The target was mitochondrial monothiol glutaredoxin-5 from fungi, a protein involved in iron–sulfur cluster biogenesis. Its binding site combined a partly hydrophobic helical surface with neighbouring loops and the N-terminal segment. All structures were models, and every effect on binding was computed rather than measured.

The target sequence was: MSFFRAITRNTTLLRPNVTNLRPNASLYARWLSDSLRQQFDKDVKSKDVVLFMKGTPDQPMCGFSRAAVQIMQVQGVDFDKVQTFNVLEDPDLRQGIKEYSEWPTIPQVYIKGEFIGGCDILLNMHQSGDLEDLLVKEGIVPEELPTDSQ

The starting design, a 92-residue minibinder, was: GFSPEEIRRLRRAAREVDEAYGDRGHRLLFGDGDDDDDPDADLPPATRRLRALLWAAFDLMLQYDLIRRGRRRAYREVLPEILEEFEAALRQ

Co-folded model of the target and the binder:
């Protein structure tokens, strides 16, 4: 499965020690207003699954967003019950959600208001079974019952 | 689930794709960057077919991950179609 291990974004590549990027005044510019933070608090709780993505589930506009949609669809998530936000429609949304989550990339997935991660984390959780366990635990997808193989 | 023959076919197909297209396959699906890639690249017809193949392979592997854990027992009804589509794309 080597082809698919290369899905990981640059954020998984080893970088110089993060402590060498220790915050200074220019890195501390925290622009996210209290009103915008409160709006994101509402947005991530608007439905049981919330997805910030490039494009829409019917027409994803980047491969990582497409992969995130496909992973959730394969898990059985009903996208009529997913709230999606297309960050390409609003640059302030795109930048703001990254600051809100403290996660530098799109897509971003929230489940029951909790930030889960982006595409690479979703894929890892899919492959380990942790994503299925979470979705079943939270009542988002039904527990799959055994069926007879006739 | 799958018959031993179906499993062998799936593993062979995945290996051929990985051997032929590894880093190129990643770039075709996801670009060279991360968040800042623009989605509007214009592709030649043959390259669009390769990208479609790679997306079909991605879907197959997502489904296989569930099937090998004992999930998706009814998936047997759709796997032959997905596998045939993937193998047909390889022959192009």
């Amino acid at each position: 499965m080597s082809f698919f291990r290369a899905i990981t974004r640059n954020t998984t590549l080893l970088r110089p020690n993060v402590t060498n990027l220790r915050p200074n005044a220019s890195l501390y510019a925290r622009w996210l207003s209290d009103s915008l933070r409160q709006q994101f608090d509402k947005d991530v709780k608007s439905k049981d699954v919330v997805l910030f993505m490039k494009g829409t589930p019917d027409q994803p506009m980047c491969g990582f967003s497409r992969a995130a949609v496909q992973i959730m669809q394969v898990q059985g998530v009903d996208f009529d019950k997913v709230q999606t936000f297309n960050v390409l429609e609003d640059p302030d949304l795109r930048q703001g959600i990254k600051e809100y989550s403290e996660w530098p990339t799109i897509p971003q997935v929230y489940i029951k208001g909790e930030f889960i991660g982006g595409c690479d984390i979703l894929l890892n959780m899919h492959q380990s079974g942790d994503l299925e366990d979470l979705l079943v635990k939270e009542g988002i997808v039904p527990e799959e019952l055994p069926t007879d193989s006739q | 689930g799958f018959s031993p023959e179906e499993i062998r076919r799936l593993r062979r197909a995945a290996r051929e794709v990985d051997e032929a297209y590894g880093d190129r396959g990643h770039r075709l699906l996801f670009g060279d960057g991360d968040d800042d890639d623009d989605p509007d690249a214009d592709l030649p017809p043959a390259t669009r077919r390769l990208r479609a193949l790679l997306w079909a392979a991605f879907d197959l592997m997502l489904q296989y991950d569930l099937i090998r854990r004992g999930r998706r027992r009814a998936y047997r009804e759709v796997l032959p179609e997905i596998l045939e589509e993937f193998e047909a794309a390889l022959r192009q």

The binder's third helix laid Trp55, Phe58, Leu62 and Leu66 along target residues Gly63 to Val74, with the two leucines also reaching target His126. Binder Asp18, Leu29 and Leu54 met target Phe3, while an acidic loop and several arginines made polar contacts at the margins. Each candidate was compared with the parent sequence, the best design at that point.

The first candidate carried asparagine in place of Asp18 and arginine in place of Leu62, and its predicted interaction with the target was greatly weakened. No reliable pose emerged. Asp18 had touched target Ser2 and Phe3, and Leu62 had nestled among target Gln70, Ile71, Val74 and His126. Burying a charge there was a plausible cause, although the mutations were not separated.

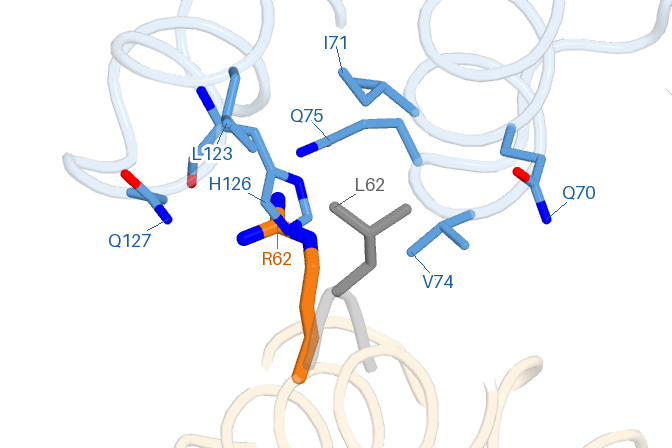
Arginine in place of Leu62, overlaid on the earlier pose near target Ile71, Val74 and His126, with the old side chain gray, the new one orange and target residues blue. These views use one predicted model apiece and draw its polar contacts as dashes; a bond that most other predictions lack is treated as absent in the text.

With proline in place of Arg72, the computed binding came out about level with the parent. This loop position lost hydrogen bonds to target Val74 and Glu144 and rested against Thr147 instead. Binder Arg73 gained a hydrogen bond to the backbone of target Gln75 and a salt bridge with Glu132, which may have compensated.

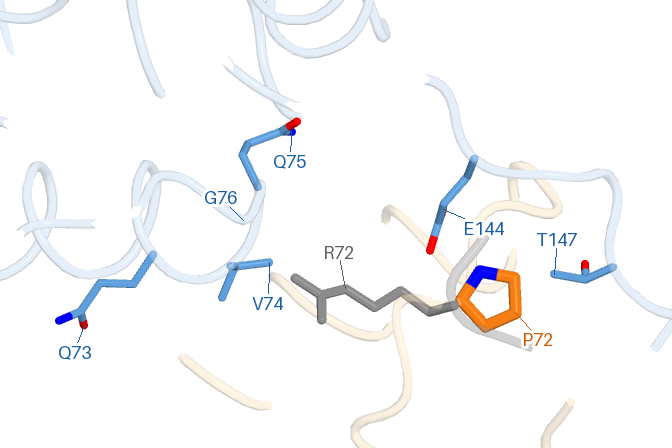
Proline in place of Arg72, with target Val74, Glu144 and Thr147.

Given glutamate in place of Asp65, the binder was expected to keep much the same hold. The longer side chain retained its charge and its contact with target His126 and also reached Gln127, while binder Arg72 lost its bond to the backbone of target Val74.

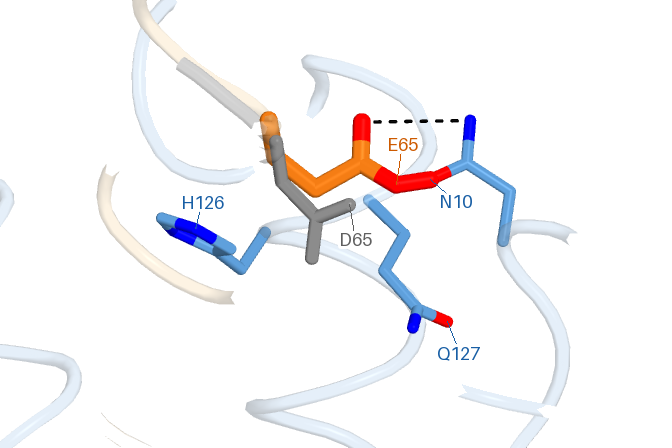
Glutamate in place of Asp65, with target His126 and Gln127.

Valine in place of Arg73 left the predicted binding close to the parent's. The arginine had only grazed target Glu144 and Thr147, so there was apparently little to lose. The valine made no lasting contact, and binder Pro39 slipped off target Met61.

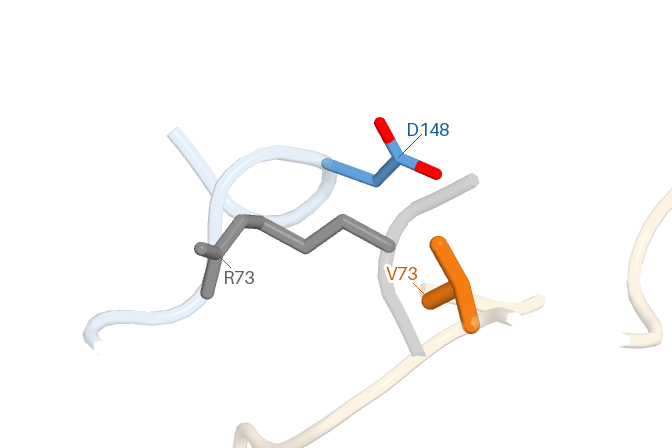
Valine in place of Arg73 near target Asp148, with the old binder overlaid on the new pose.

When tyrosine in place of Pro39 accompanied valine in place of Arg73, the modelled interaction was preserved. The aromatic ring extended the loop's contact from target Met61 to Cys62 and Gly63, and the valine brushed Val74. Contacts elsewhere were both gained and lost, and the wider coverage brought no net benefit.

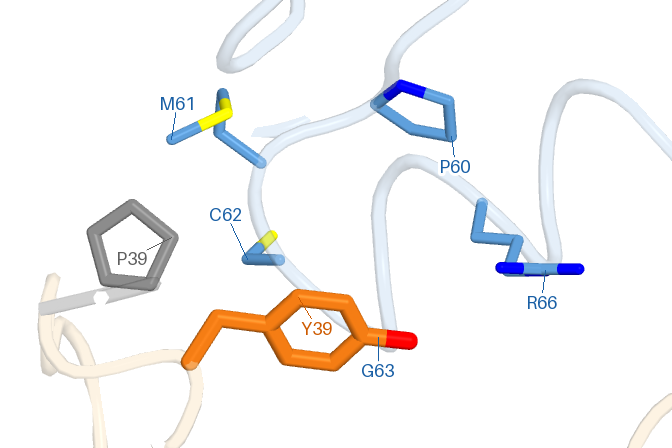
Tyrosine in place of Pro39, with target Met61, Cys62 and Gly63.

A candidate with phenylalanine in place of Leu62 and alanine in place of Arg72 fell far behind the parent in predicted binding. The ring added contacts with target Ala67 and Leu123, but binder Phe58 lost target Gln70, and Ala72 made neither of the arginine's hydrogen bonds. Since proline had been tolerated at position 72, crowding at position 62 seemed the likelier explanation.

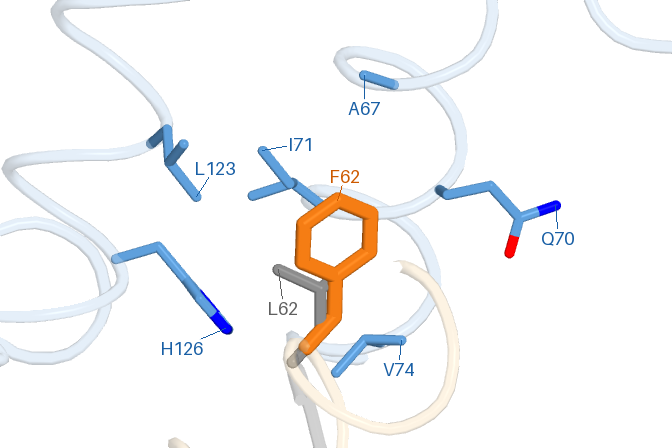
Phenylalanine in place of Leu62, with target Ala67, Ile71, Val74 and Leu123.

With glutamine in place of Asp18 and valine in place of Pro39, the binder's grip was predicted to hold. Gln18 left target Ser2 and Phe3, and Val39 scarcely met Met61. The pose shifted, and binder Asp37 formed salt bridges with target Lys54 and Arg94. This tolerance at position 18 pointed further towards Arg62 as the first candidate's liability.

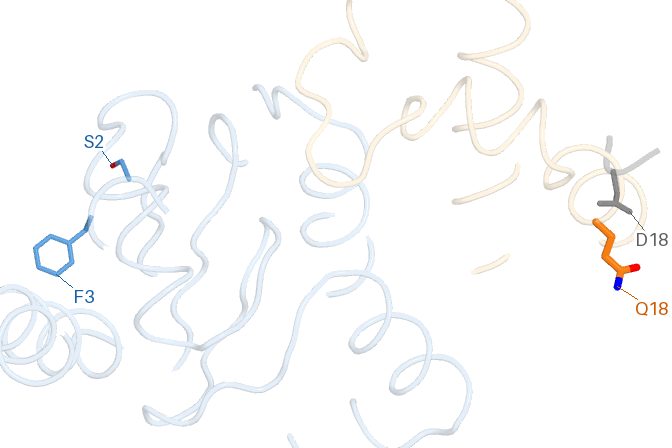
Glutamine in place of Asp18, with target Ser2 and Phe3.

Alanine in place of Gln63 raised the computed binding above the parent's. The glutamine had leaned on target Val74, whereas the alanine had no steady partner. The binder settled differently, however: its Asp59 formed a salt bridge with target Arg66 and met Gln70, and the backbone of its Arg73 bonded to target Glu144. The smaller, helix-favouring residue may have allowed better seating. This candidate became the parent sequence.

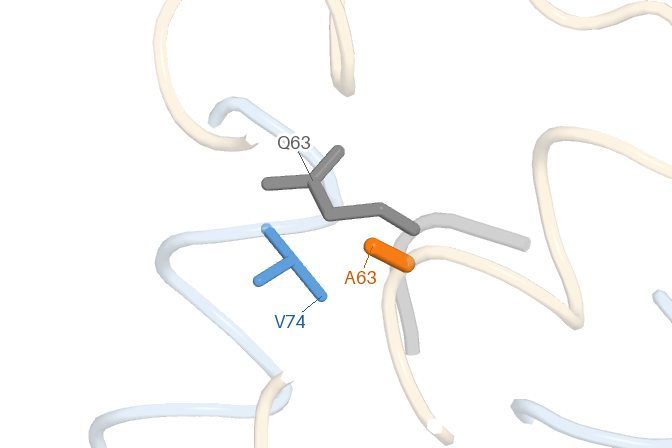
Alanine in place of Gln63, with target Val74.

In the candidate with valine in place of His26 and alanine in place of Asp32, the predicted interaction was strengthened. In the shifted parent, His26 had only skimmed target Asn10 and Leu13, whereas valine lay against the hydrophobic Phe3 and Leu13. Binder Asp18 also gained a backbone hydrogen bond with target Phe3 and a contact with Phe4. Position 32 had no steady contact in either form, but its contribution could not be excluded. Both mutations were carried forward.

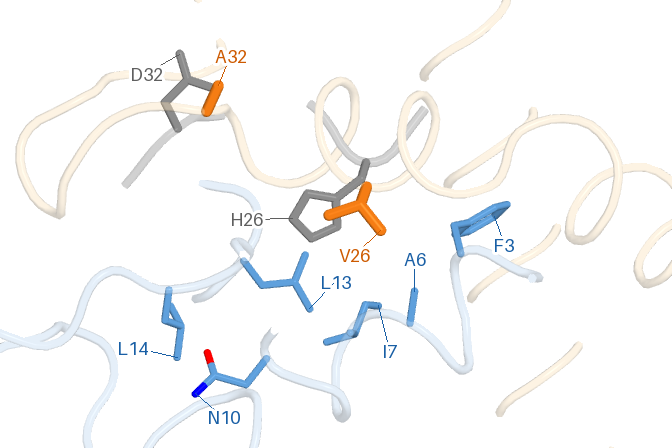
Valine in place of His26 and alanine in place of Asp32, with target Phe3, Asn10 and Leu13.

Histidine in place of Val26, together with methionine in place of Leu29, came out behind the new parent in modelled binding. The histidine gave up target Phe3 and Leu13, and the methionine left Phe3 for a glancing contact with Gly63. Binder Asp18 lost its hydrogen bonds to target residues 2 to 4. The pair appeared to release the target's N-terminus, though neither could be blamed individually.

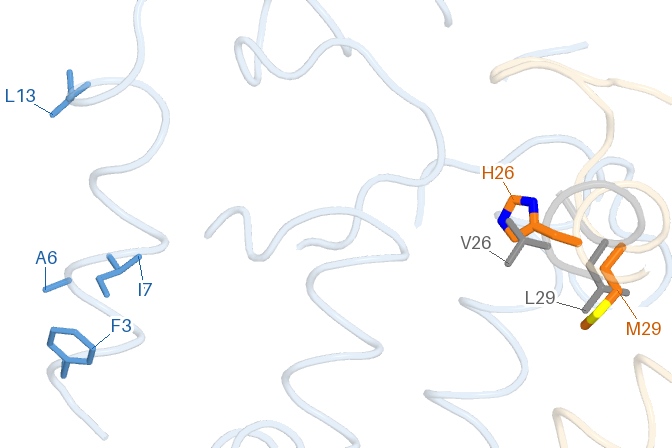
Histidine in place of Val26 and methionine in place of Leu29, with target Phe3, Ile7 and Leu13.

With arginine in place of Asp65 and glutamate in place of Leu66, the hold was expected to loosen. Arg65 exchanged target Phe4 and His126 for Gln127. Glu66 kept His126 but lost the leucine's contacts with target Val74 and Gln75, and sat near the like-charged Glu132. Lost packing and repulsion probably outweighed the polar bonds gained elsewhere.

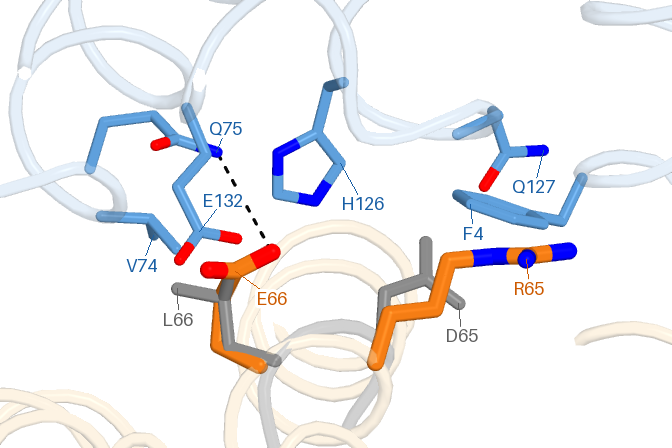
Glutamate in place of Leu66 and arginine in place of Asp65, with target Phe4, Val74, His126 and Glu132.

Glutamine in place of Leu54 with arginine in place of Ile82 put the predicted binding far below the parent's. Arg82, in the fourth helix, bonded to target Gln70 and met Val74, both of which isoleucine had hardly reached. Gln54, however, lost target Phe3, and binder Asp18 lost contacts with Phe3 and Phe4. Poorer shielding of these aromatic rings was one possible cause; replacing two hydrophobic residues might also have disturbed the binder's fold.

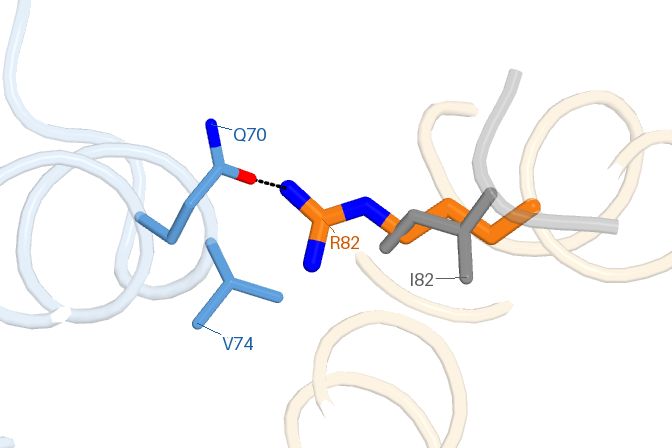
Arginine in place of Ile82, with target Gln70 and Val74.

With phenylalanine in place of Leu62 as the sole mutation, the computed interaction was greatly weakened. The ring kept the backbone hydrogen bond to target His126 and reached Leu123, but binder Trp55 lost target Ala67. This candidate isolated the cost of the substitution and suggested that the pocket was too tight for an aromatic ring, however suitable its hydrophobicity.

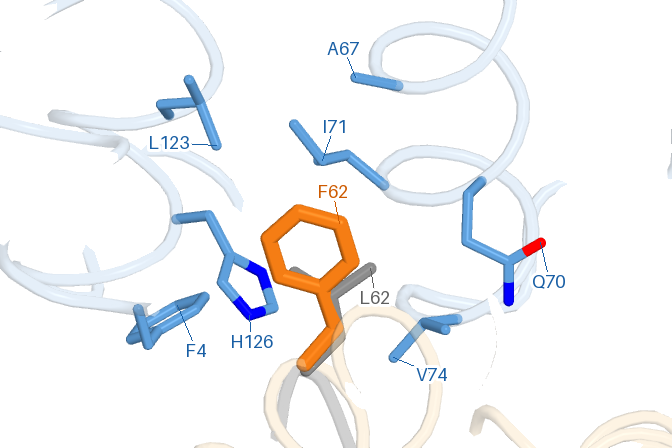
Phenylalanine in place of Leu62, with target Phe4, Ile71, Val74, Leu123 and His126.

Alanine in place of Pro39 came out level with the parent in predicted binding. The proline's contact, by then with target Cys62, disappeared without replacement. As with tyrosine and valine, the result suggested that this loop position contributed little.

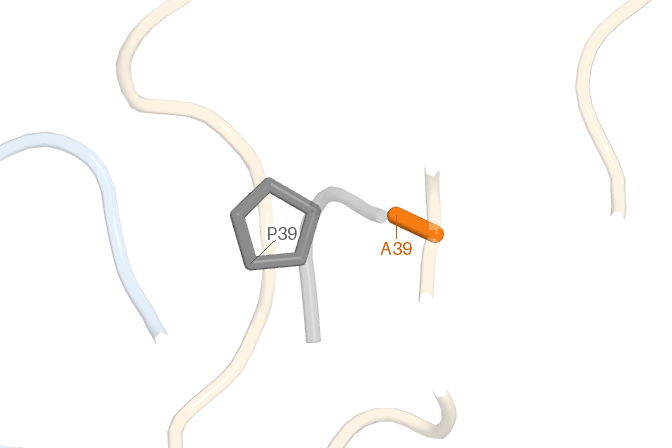
Alanine in place of Pro39, with the old binder overlaid on the new pose and no target residue near enough to be drawn.

Given tyrosine in place of Arg11 and histidine in place of Val26, the binder's hold was predicted to tighten. Neither residue at position 11 had a steady target contact. His26 now lay against target Phe3, Arg5 and Ile7, binder Val17 and Met61 gained Phe3, and binder Asp23 formed a salt bridge with target Arg5. Because histidine had fared worse alongside Met29, its value appeared to depend on context, and an indirect effect of Tyr11 remained possible. This candidate became the parent sequence.

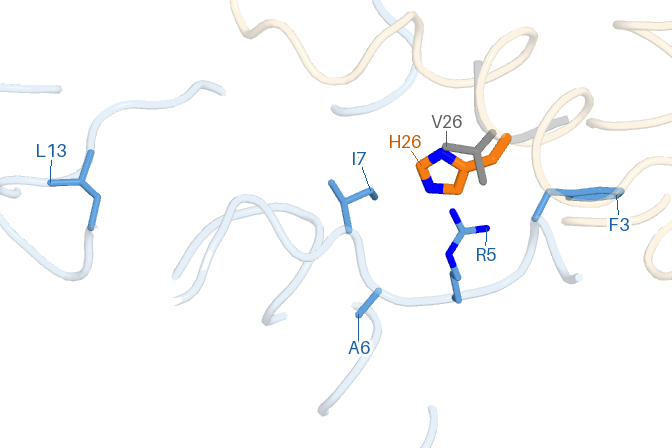
Histidine in place of Val26, with target Phe3, Arg5, Ile7 and Leu13.

Threonine in place of Leu62 with isoleucine in place of Arg71 sent the modelled binding far below the parent's, and no dependable pose was found. Threonine, small, polar and β-branched, was probably ill suited to the leucine's pocket. Isoleucine also could not reproduce the salt bridge between Arg71 and target Glu132, so both mutations may have contributed.

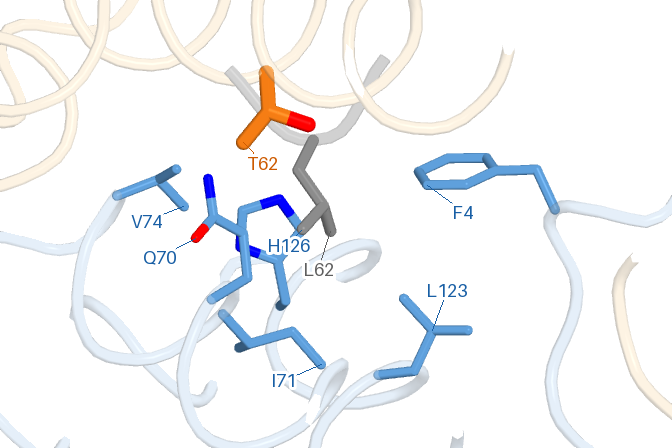
Threonine in place of Leu62, overlaid on the earlier pose near target Phe4, Ile71, Val74 and His126.

With serine in place of Asp34 and threonine in place of Asp38, the predicted interaction was preserved. Ser34 brushed target Lys54, Phe64 and Thr105, where the aspartate had lacked a steady partner, and position 38 remained only marginally in touch with target Met61. Binder Asp35 gained a salt bridge with target Arg94 while binder Asp23 lost its own with Arg5. Neither removed charge seemed essential.

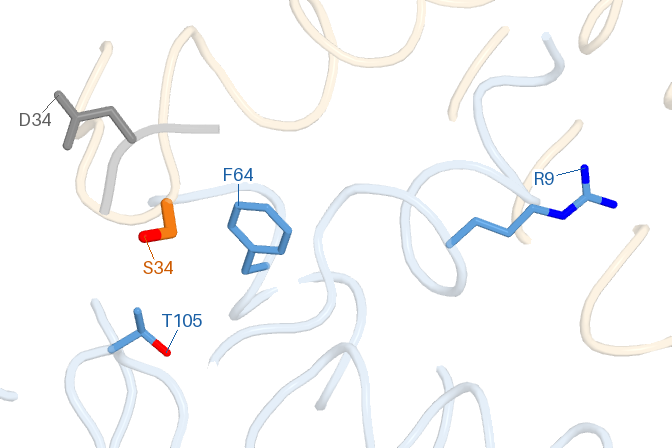
Serine in place of Asp34, with target Arg9, Phe64 and Thr105.

The best design overall therefore carried tyrosine in place of Arg11, alanine in place of Asp32 and alanine in place of Gln63, with position 26 returned to histidine. Its predicted binding was far better than that of the starting design, and its interface was modelled with confidence, although none of the three new side chains made steady contact with the target.

Its sequence was: GFSPEEIRRLYRAAREVDEAYGDRGHRLLFGAGDDDDDPDADLPPATRRLRALLWAAFDLMLAYDLIRRGRRRAYREVLPEILEEFEAALRQ

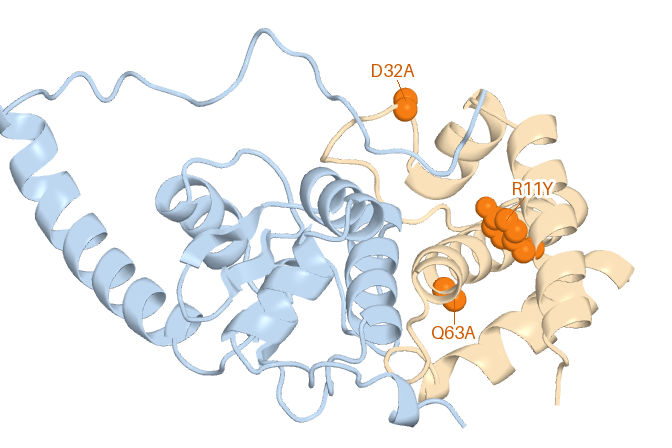
The final complex, with the target pale blue, the binder pale orange and side chains that differ from the start shown as orange spheres.

The predictions favoured a binder whose third helix carried the interface, with Trp55 and Phe58 beside target Ala67 and leucine at position 62 among target Phe4, Ile71, Val74 and His126. Every candidate with a charged, aromatic or small polar residue at position 62 fared far worse, though only phenylalanine was tested alone. A small residue was preferred at position 63, accompanied by a salt bridge from binder Asp59 to target Arg66. Paired mutations supported, less directly, keeping Leu29 and Leu54 against target Phe3, Leu66 against Val74, an acidic residue at position 65 and Arg71 opposite target Glu132. Position 26 could meet the target's N-terminal segment with valine or histidine, depending on context, and loop positions 34, 38, 39, 72 and 73 tolerated change. The changes to avoid were extra bulk in the central pocket, polar replacements for the interface leucines and negative charge near target Glu132.